# Editing a minibinder against a DUF4188 protein

The target is a DUF4188 domain-containing protein from Alphaproteobacteria.

Target sequence: MSRTSQPVTVDLTGFPDLTVVYLGMKVTKIRGVATLLGLGRPLRALGQNRPDGLLHQDLFLWRIDHVGIRQYWRDFDALECFTRSAPHSIWWREFSAAPRGTGFWHETYRKAGGMEGIYLHMPEPGGFASFAPHISRAGLHATARRRSDASLRPTDPRSPS

Starting binder sequence: DDEDDREELMEATIRLAAYAVLVLFYAEDPNVSPRKLRRAIRQYRRAKRRVLRLLRRRERRNS

Backbone model:
Amino acid sequence: MSRTSQPVTVDLTGFPDLTVVYLGMKVTKIRGVATLLGLGRPLRALGQNRPDGLLHQDLFLWRIDHVGIRQYWRDFDALECFTRSAPHSIWWREFSAAPRGTGFWHETYRKAGGMEGIYLHMPEPGGFASFAPHISRAGLHATARRRSDASLRPTDPRSPS
Amino acid sequence: DDEDDREELMEATIRLAAYAVLVLFYAEDPNVSPRKLRRAIRQYRRAKRRVLRLLRRRERRNS
């Protein structure tokens, strides 16, 4: 690559609603090894048959027992369409009922505005949960869209400054 | 195929991590049978070889 020694930037003007998702699965008990193994084929299938709007995804090892994925989506609606569709909707329902020796988290960042996170069965706080107040997943915080929209709400004026 | 290679590497990396964690669980268990530990180590080694082969394939394409 003859020009790779120079710094480059990127032009993101074509992605006004770019949405980034960080997500992770941590093994908390030995049975979680099997749960983690079960992630690999669906993840590979996702890359081979990309849903509309999935631009790119990366894998990380935060630690040997903590696998992370970063996804770039054209917009939040494309992400939401994917997450409400099979097989993800089925996986989410089953995991919520039984984590099988793992913890899971995701955080969503929207270029246009709004951010959210959710943390299930994690043994210690990470990401937003390390510094932001914890809220029950209910009402205005029940879905990823509601949580993202709620993050844009004005602070209660009676709160201390 | 750069996309297909990346997805294959991702799956292989998850398998490597899972078997590495299994080895660590067994290595710390005073009651684990030596047979279970040896099997887990073989699975880890196989997963590691797969990841290394995929990484070398990517390096050849980038050179």
């Amino acid at each position: 690559m003859s020009r790779t020694s120079q710094p480059v930037t990127v032009d993101l003007t074509g992605f006004p609603d770019l949405t980034v998702v960080y997500l992770g699965m941590k093994v908390t008990k030995i049975r979680g090894v099997a749960t983690l193994l079960g992630l690999g084929r669906p993840l590979r299938a996702l890359g081979q048959n990309r849903p509309d709007g999935l631009l790119h995804q990366d894998l990380f090892l935060w630690r040997i027992d903590h696998v992370g994925i970063r996804q770039y989506w054209r917009d939040f609606d494309a992400l939401e369409c994917f997450t409400r569709s099979a097989p993800h909707s089925i996986w989410w329902r089953e995991f919520s009922a039984a984590p099988r020796g793992t913890g899971f988290w995701h955080e969503t960042y929207r270029k246009a505005g709004g951010m959210e996170g959710i943390y299930l069965h994690m043994p210690e706080p990470g990401g937003f949960a390390s510094f932001a107040p914890h809220i029950s997943r209910a009402g205005l915080h029940a879905t990823a869209r509601r949580r993202s929209d709620a993050s844009l709400r004005p602070t209660d004026p009676r709160s201390p400054s | 195929d750069d996309e297909d290679d990346r997805e294959e590497l991702m799956e292989a990396t998850i398998r490597l991590a899972a078997y590495a964690v299994l080895v660590l669980f067994y290595a710390e268990d005073p009651n684990v049978s030596p047979r279970k530990l040896r099997r887990a180590i073989r699975q880890y080694r196989r997963a590691k070889r797969r990841v290394l082969r995929l990484l070398r394939r990517r390096e050849r394409r980038n050179s």

All structures and binding effects described here are computed, not measured.

## Round 1

Q: The starting design is the first reference for comparison. Its Ala18 touches target Leu36 and Leu37, and its Tyr19 touches Leu37. What follows from changing alanine 18 to isoleucine and tyrosine 19 to valine?

A: Predicted binding is greatly reduced, so the reference stays. No reliable bound structure emerges. Isoleucine may crowd the target's leucines, and both new residues are beta-branched, which helices tend to disfavor.

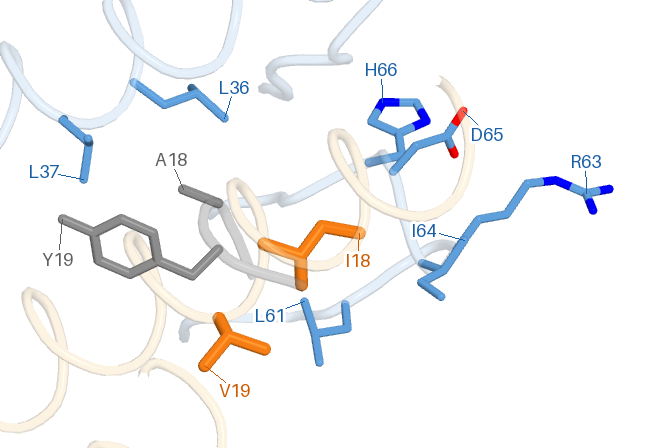
Alanine 18 to isoleucine and tyrosine 19 to valine near target Leu36 and Leu37, with old side chains gray, new ones orange and target residues blue. Only one of the repeated predictions is pictured each time, with dashes for its possible hydrogen bonds; only those that persist from model to model count as bonds in the text.

## Round 2

Q: Binder Arg6 hydrogen-bonds to target His56 and the Gln57 backbone and pairs with Asp58. Binder Ile14 meets target Leu36, Leu39, Gly40 and Leu59. How do arginine 6 to glutamine and isoleucine 14 to valine fare?

A: The pair underperforms in silico and is dropped. The binder's placement is uncertain, but losing arginine's salt bridge is a plausible cost.

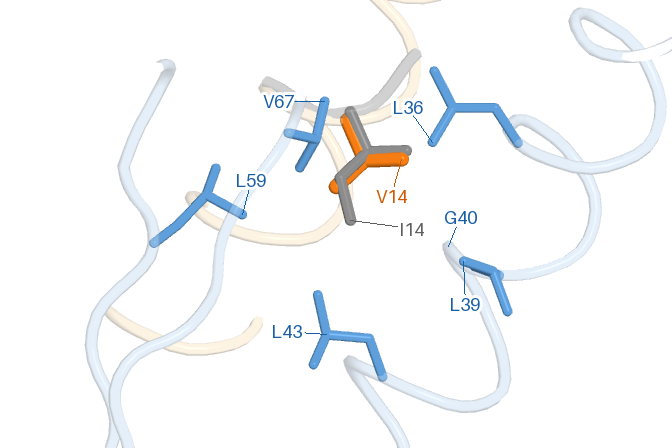
Isoleucine 14 to valine among target Leu36, Leu39, Gly40 and Leu59.

## Round 3

Q: Binder Arg15 rests against target Leu37, while Leu54, in the binder's second helix, has no lasting target contact. What comes of arginine 15 to asparagine with leucine 54 to isoleucine?

A: Predicted binding is improved, and this design becomes the reference. Asn15 still touches target Leu37 and Ile54 stays off the interface, so the contacts do not explain the gain.

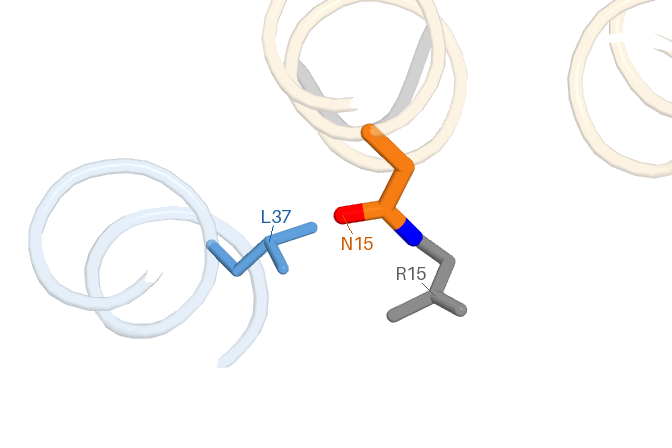
Arginine 15 to asparagine beside target Leu37.

## Round 4

Q: Binder Val21 sits among target Val27, Val33, Ile64 and Asp65. What is the effect of valine 21 to alanine?

A: It underperforms badly in silico and is discarded. Ala21 only grazes target Val27, Val33 and Asp65 and no longer reaches Ile64. A methyl group probably leaves this largely nonpolar hollow underfilled.

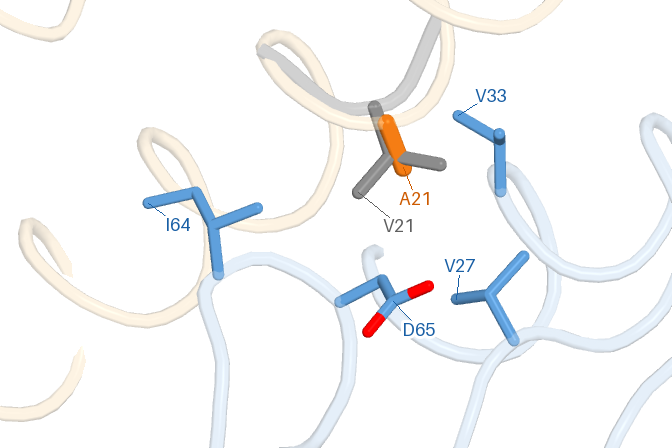
Valine 21 to alanine among target Val27, Val33, Ile64 and Asp65.

## Round 5

Q: Binder Asp2 makes no persistent contact with the target. What does aspartate 2 to tryptophan do?

A: Predicted binding is essentially unchanged, and the reference stands. The large ring finds no stable partner either.

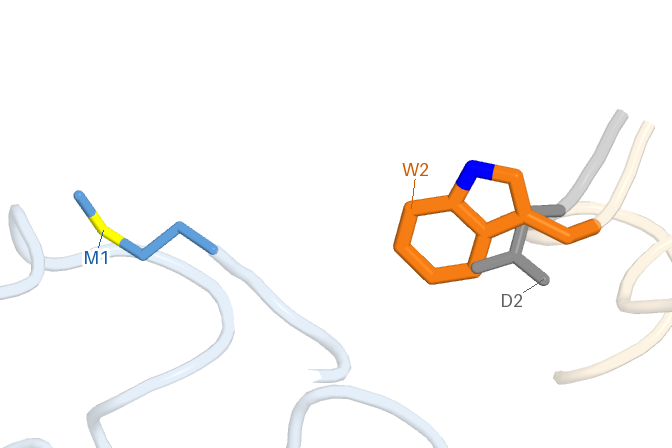
Aspartate 2 to tryptophan, shown with target Met1.

## Round 6

Q: Binder Glu3 brushes target Arg50, and binder Glu8 lies against target Arg44. How do glutamate 3 to aspartate and glutamate 8 to valine compare with the reference?

A: They roughly match it in silico and are not adopted. Asp3 has no regular contact, while Val8 still meets target Arg44, suggesting that this contact does not require a negative charge.

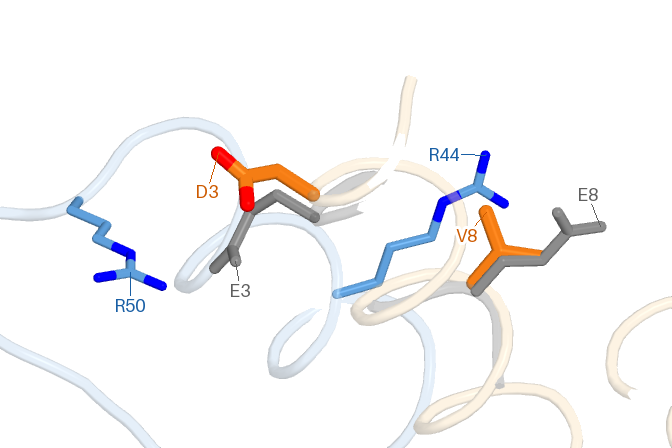
Glutamate 8 to valine and glutamate 3 to aspartate, with target Arg44 and Arg50.

## Round 7

Q: Binder Glu7 touches target Gly47 and Gln48 and forms a salt bridge with Arg50. Binder Ala18 faces target Leu36 and Leu37, and binder Leu22 meets target Ile30 and Val33. What about glutamate 7 to aspartate, alanine 18 to methionine and leucine 22 to proline?

A: Predicted binding is sharply reduced, and none is kept. The complex cannot be modelled with confidence. Proline may disrupt the binding helix because it lacks a backbone hydrogen-bond donor, though the other edits could contribute.

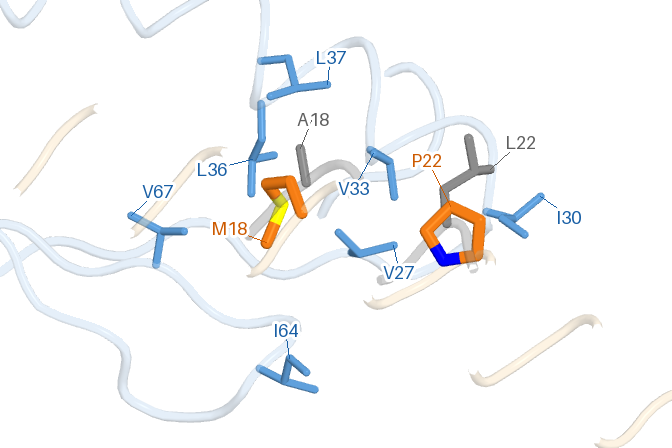
Alanine 18 to methionine and leucine 22 to proline near target Ile30, Val33, Leu36 and Leu37.

## Round 8

Q: Binder Asp2 has no regular target partner. What happens with aspartate 2 to alanine?

A: The reference stays, as predicted binding is about the same. Ala2 remains off the interface, and a new contact between binder Ile14 and target Val67 brings no evident benefit.

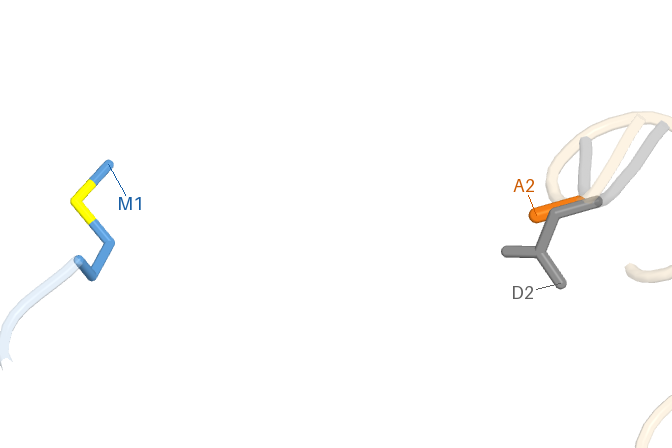
Aspartate 2 to alanine, shown with target Met1.

## Round 9

Q: Binder Glu7 pairs with target Arg50 and lies against Gly47 and Gln48. How does glutamate 7 to tyrosine fare?

A: It outperforms the reference in silico and takes its place. Tyr7 spreads over target Arg44, Leu46, Gly47 and Gln57. Glycine leaves room for a flat ring against the target helix, and this packing probably outweighs the lost salt bridge. Elsewhere, binder Asp4 pairs with target Arg44, while binder Met10 and Ile14 lose touch with target Gln57 and Gly40, respectively.

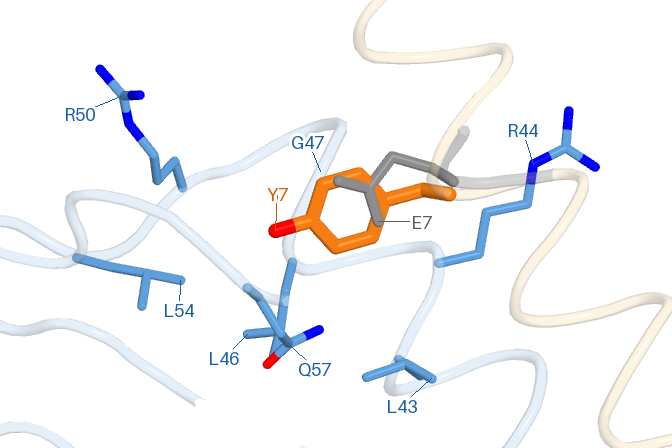
Glutamate 7 to tyrosine near target Arg44, Leu46, Gly47, Arg50 and Gln57.

## Round 10

Q: Binder Asn15 touches target Leu37, and binder Phe25 covers target Val27, Lys29 and Ile30. What results from asparagine 15 to tyrosine with phenylalanine 25 to isoleucine?

A: Predicted binding is reduced, and both are dropped. Tyr15 keeps target Leu37 and adds Gly40, but Ile25 reaches only target Ile30. Losing phenylalanine's broad face may cost more than the tyrosine adds.

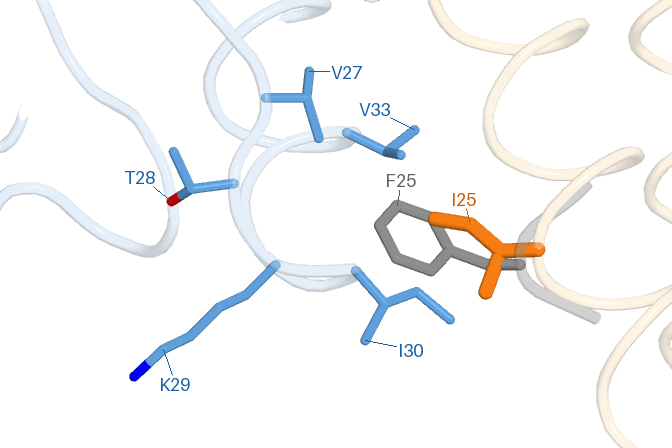
Phenylalanine 25 to isoleucine beside target Val27, Lys29 and Ile30.

## Round 11

Q: Binder Glu11 touches target Gly40 and forms a salt bridge with Arg44, while binder Ala18 meets target Leu36 and Leu37. What do glutamate 11 to glutamine and alanine 18 to methionine do?

A: The design underperforms by a wide margin in silico and is set aside. Gln11 trades the salt bridge for a hydrogen bond to the target's Gly40 backbone, and Met18 additionally reaches target Val27, Val33 and Asp65. New packing appears elsewhere too, but binder Asp4 and Arg6 lose their salt bridges, and Arg6 its bond to the target's Gln57 backbone. Lost charge pairing, a helix displaced by methionine, or both may be responsible.

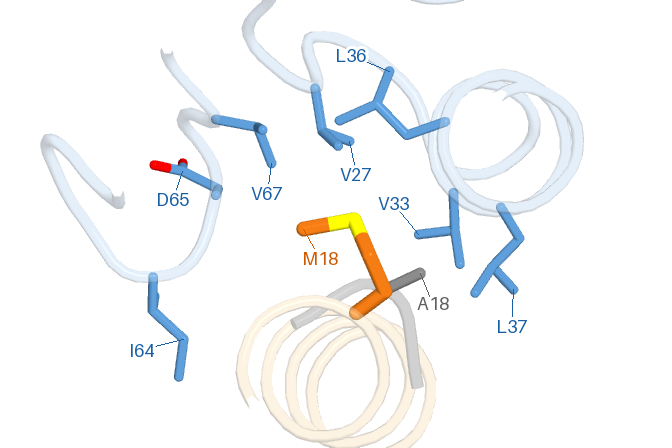
Alanine 18 to methionine among target Val27, Val33, Leu36, Leu37 and Asp65.

## Round 12

Q: Binder Ile14 touches target Leu36 and Leu59, binder Val21 meets target Val27, Val33, Ile64 and Asp65, and binder Leu55 has no lasting contact. What follows from isoleucine 14 to valine, valine 21 to threonine and leucine 55 to glutamine?

A: Predicted binding is improved, and all three enter the reference. Val14 touches target Leu36 and Gly40, Gln55 stays off the interface, and binder Met10 exchanges target Leu43 for Gln57. Thr21 keeps target Val27, Val33 and Asp65 and hydrogen-bonds to the Ile64 backbone. Adding a hydroxyl while preserving valine's shape may help, although no edit is isolated here.

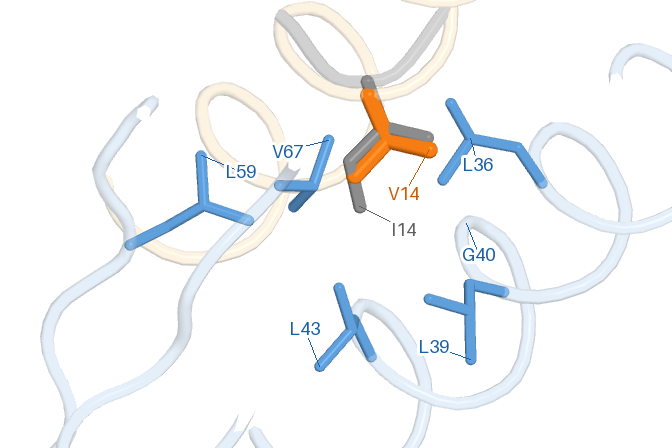
Isoleucine 14 to valine near target Leu36, Gly40 and Leu59.

## Round 13

Q: Binder Tyr7 now lies on target Leu46, Gly47 and Gln57. What is the effect of tyrosine 7 to threonine?

A: Threonine underperforms in silico, so tyrosine stays. Thr7 touches target Arg44 and Gly47 but misses Leu46 and Gln57, while binder Met10 regains target Leu43. The ring's reach seems to matter.

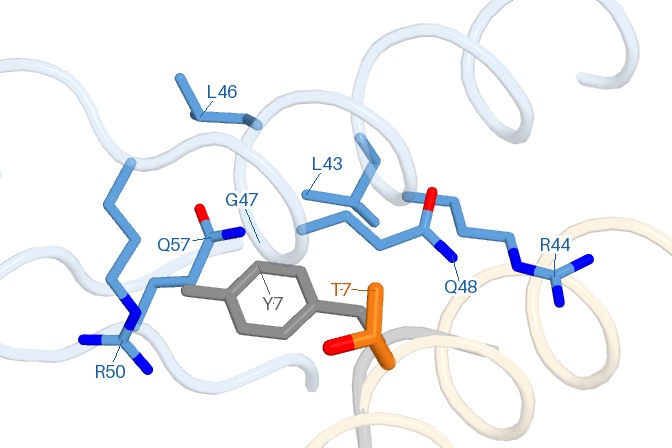
Tyrosine 7 to threonine near target Arg44, Leu46, Gly47 and Gln57.

## Round 14

Q: Binder Glu3 now pairs with target Arg50, binder Val14 touches target Leu36 and Gly40, and binder Phe25 covers target Val27, Lys29, Ile30 and Val33. How do glutamate 3 to tryptophan, valine 14 to tyrosine and phenylalanine 25 to valine fare?

A: Predicted binding is greatly reduced, and the reference holds. With no dependable bound model, a lost salt bridge, crowding at binder position 14 and thinner packing at 25 are all possible causes.

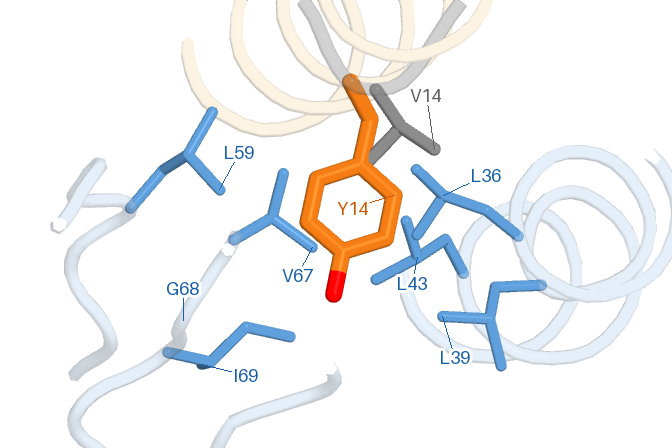
Valine 14 to tyrosine among target Leu36, Leu39, Leu43, Leu59 and Val67.

## Round 15

Q: Binder Glu3 forms a salt bridge with target Arg50, and binder Met10 rests on target Gln57 and Leu59. What comes of glutamate 3 to tyrosine with methionine 10 to lysine?

A: In silico the pair underperforms severely, and neither is kept. Tyr3 touches target Leu46, Gly47 and Arg50, hydrogen-bonding to Arg50 and the Leu46 backbone. Lys10 lies along target Gln57, Asp58 and Leu59 and bonds to the Gln57 backbone, which binder Arg6 releases. These bonds may not repay the lost salt bridge and the placing of a charge against leucine.

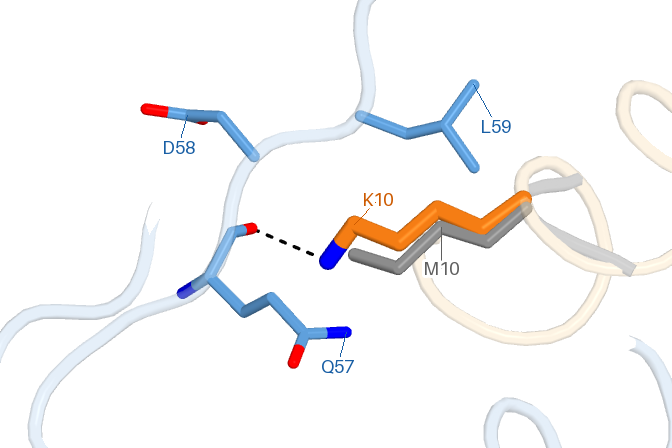
Methionine 10 to lysine beside target Gln57, Asp58 and Leu59.

## Round 16

Q: Binder Glu3 pairs with target Arg50, and binder Tyr26 leans on target Ile30. What happens with glutamate 3 to arginine and tyrosine 26 to threonine?

A: Predicted binding is much reduced, so both are discarded. Arg3 puts a positive charge near target Arg50, and Thr26 scarcely reaches target Ile30. Repulsion and lost packing could each contribute.

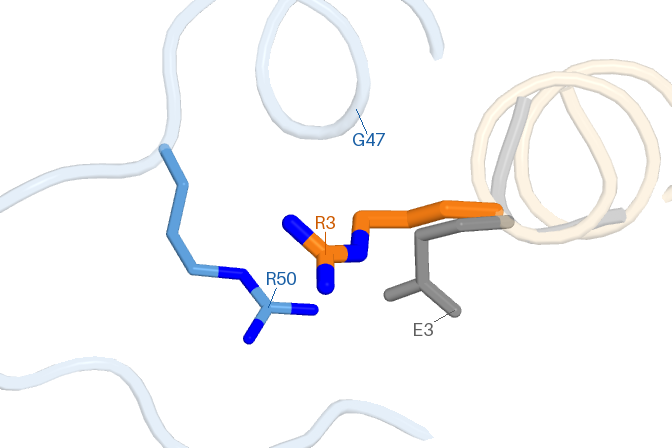
Glutamate 3 to arginine near target Gly47 and Arg50.

## Round 17

Q: Binder Tyr19 lies against target Leu37. What does tyrosine 19 to phenylalanine do?

A: Predicted binding is effectively unchanged, and tyrosine is retained. Phe19 makes the same contact, so the hydroxyl appears dispensable.

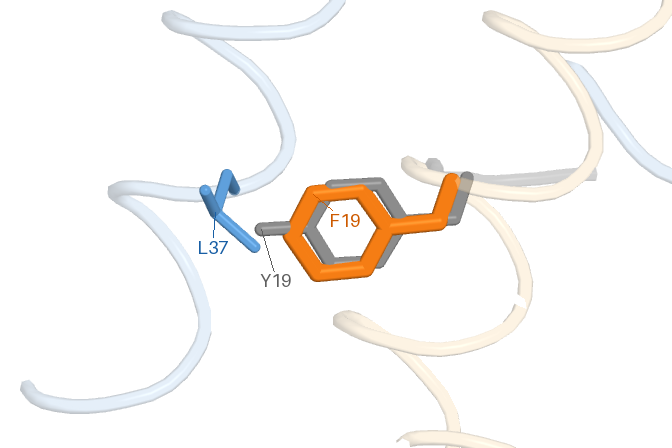
Tyrosine 19 to phenylalanine beside target Leu37.

## The final design

The best design is the reference from round 12, which far outperforms the start in silico and has a confidently predicted interface. It carries Tyr7, Val14, Asn15, Thr21, Ile54 and Gln55.

Final sequence: DDEDDRYELMEATVNLAAYATLVLFYAEDPNVSPRKLRRAIRQYRRAKRRVLRIQRRRERRNS

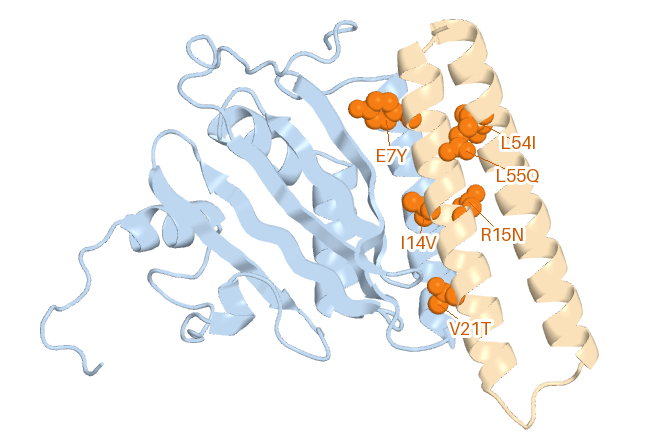
The whole final complex, with the target pale blue, the binder pale orange and side chains that differ from the start as orange spheres.

## What this target wants

The binder's first helix carries the modelled interface. Single edits give the clearest guidance: the predictions favor tyrosine at binder position 7, over target Leu46, Gly47 and Gln57, and more bulk than alanine at binder position 21. Valine or threonine suits that site, with threonine also bonding to the target backbone.

Combined edits point, less certainly, to nonpolar binder residues along the target's leucines: methionine at 10, valine or isoleucine at 14 and a small alanine at 18. They also favor aromatic rings at 25 and 26 against target Ile30, acidic residues at 3 and 11 facing target Arg50 and Arg44, and arginine at 6 near target Gln57. Binder positions 2 and 8 appear tolerant, and 19 accepts either ring tried.

The predictions disfavor designs with bulky residues at binder position 18, proline within the binding helix, or positive charge at 3 or 10. Extra contacts are no guarantee of better predicted binding, especially when salt bridges are lost along the way.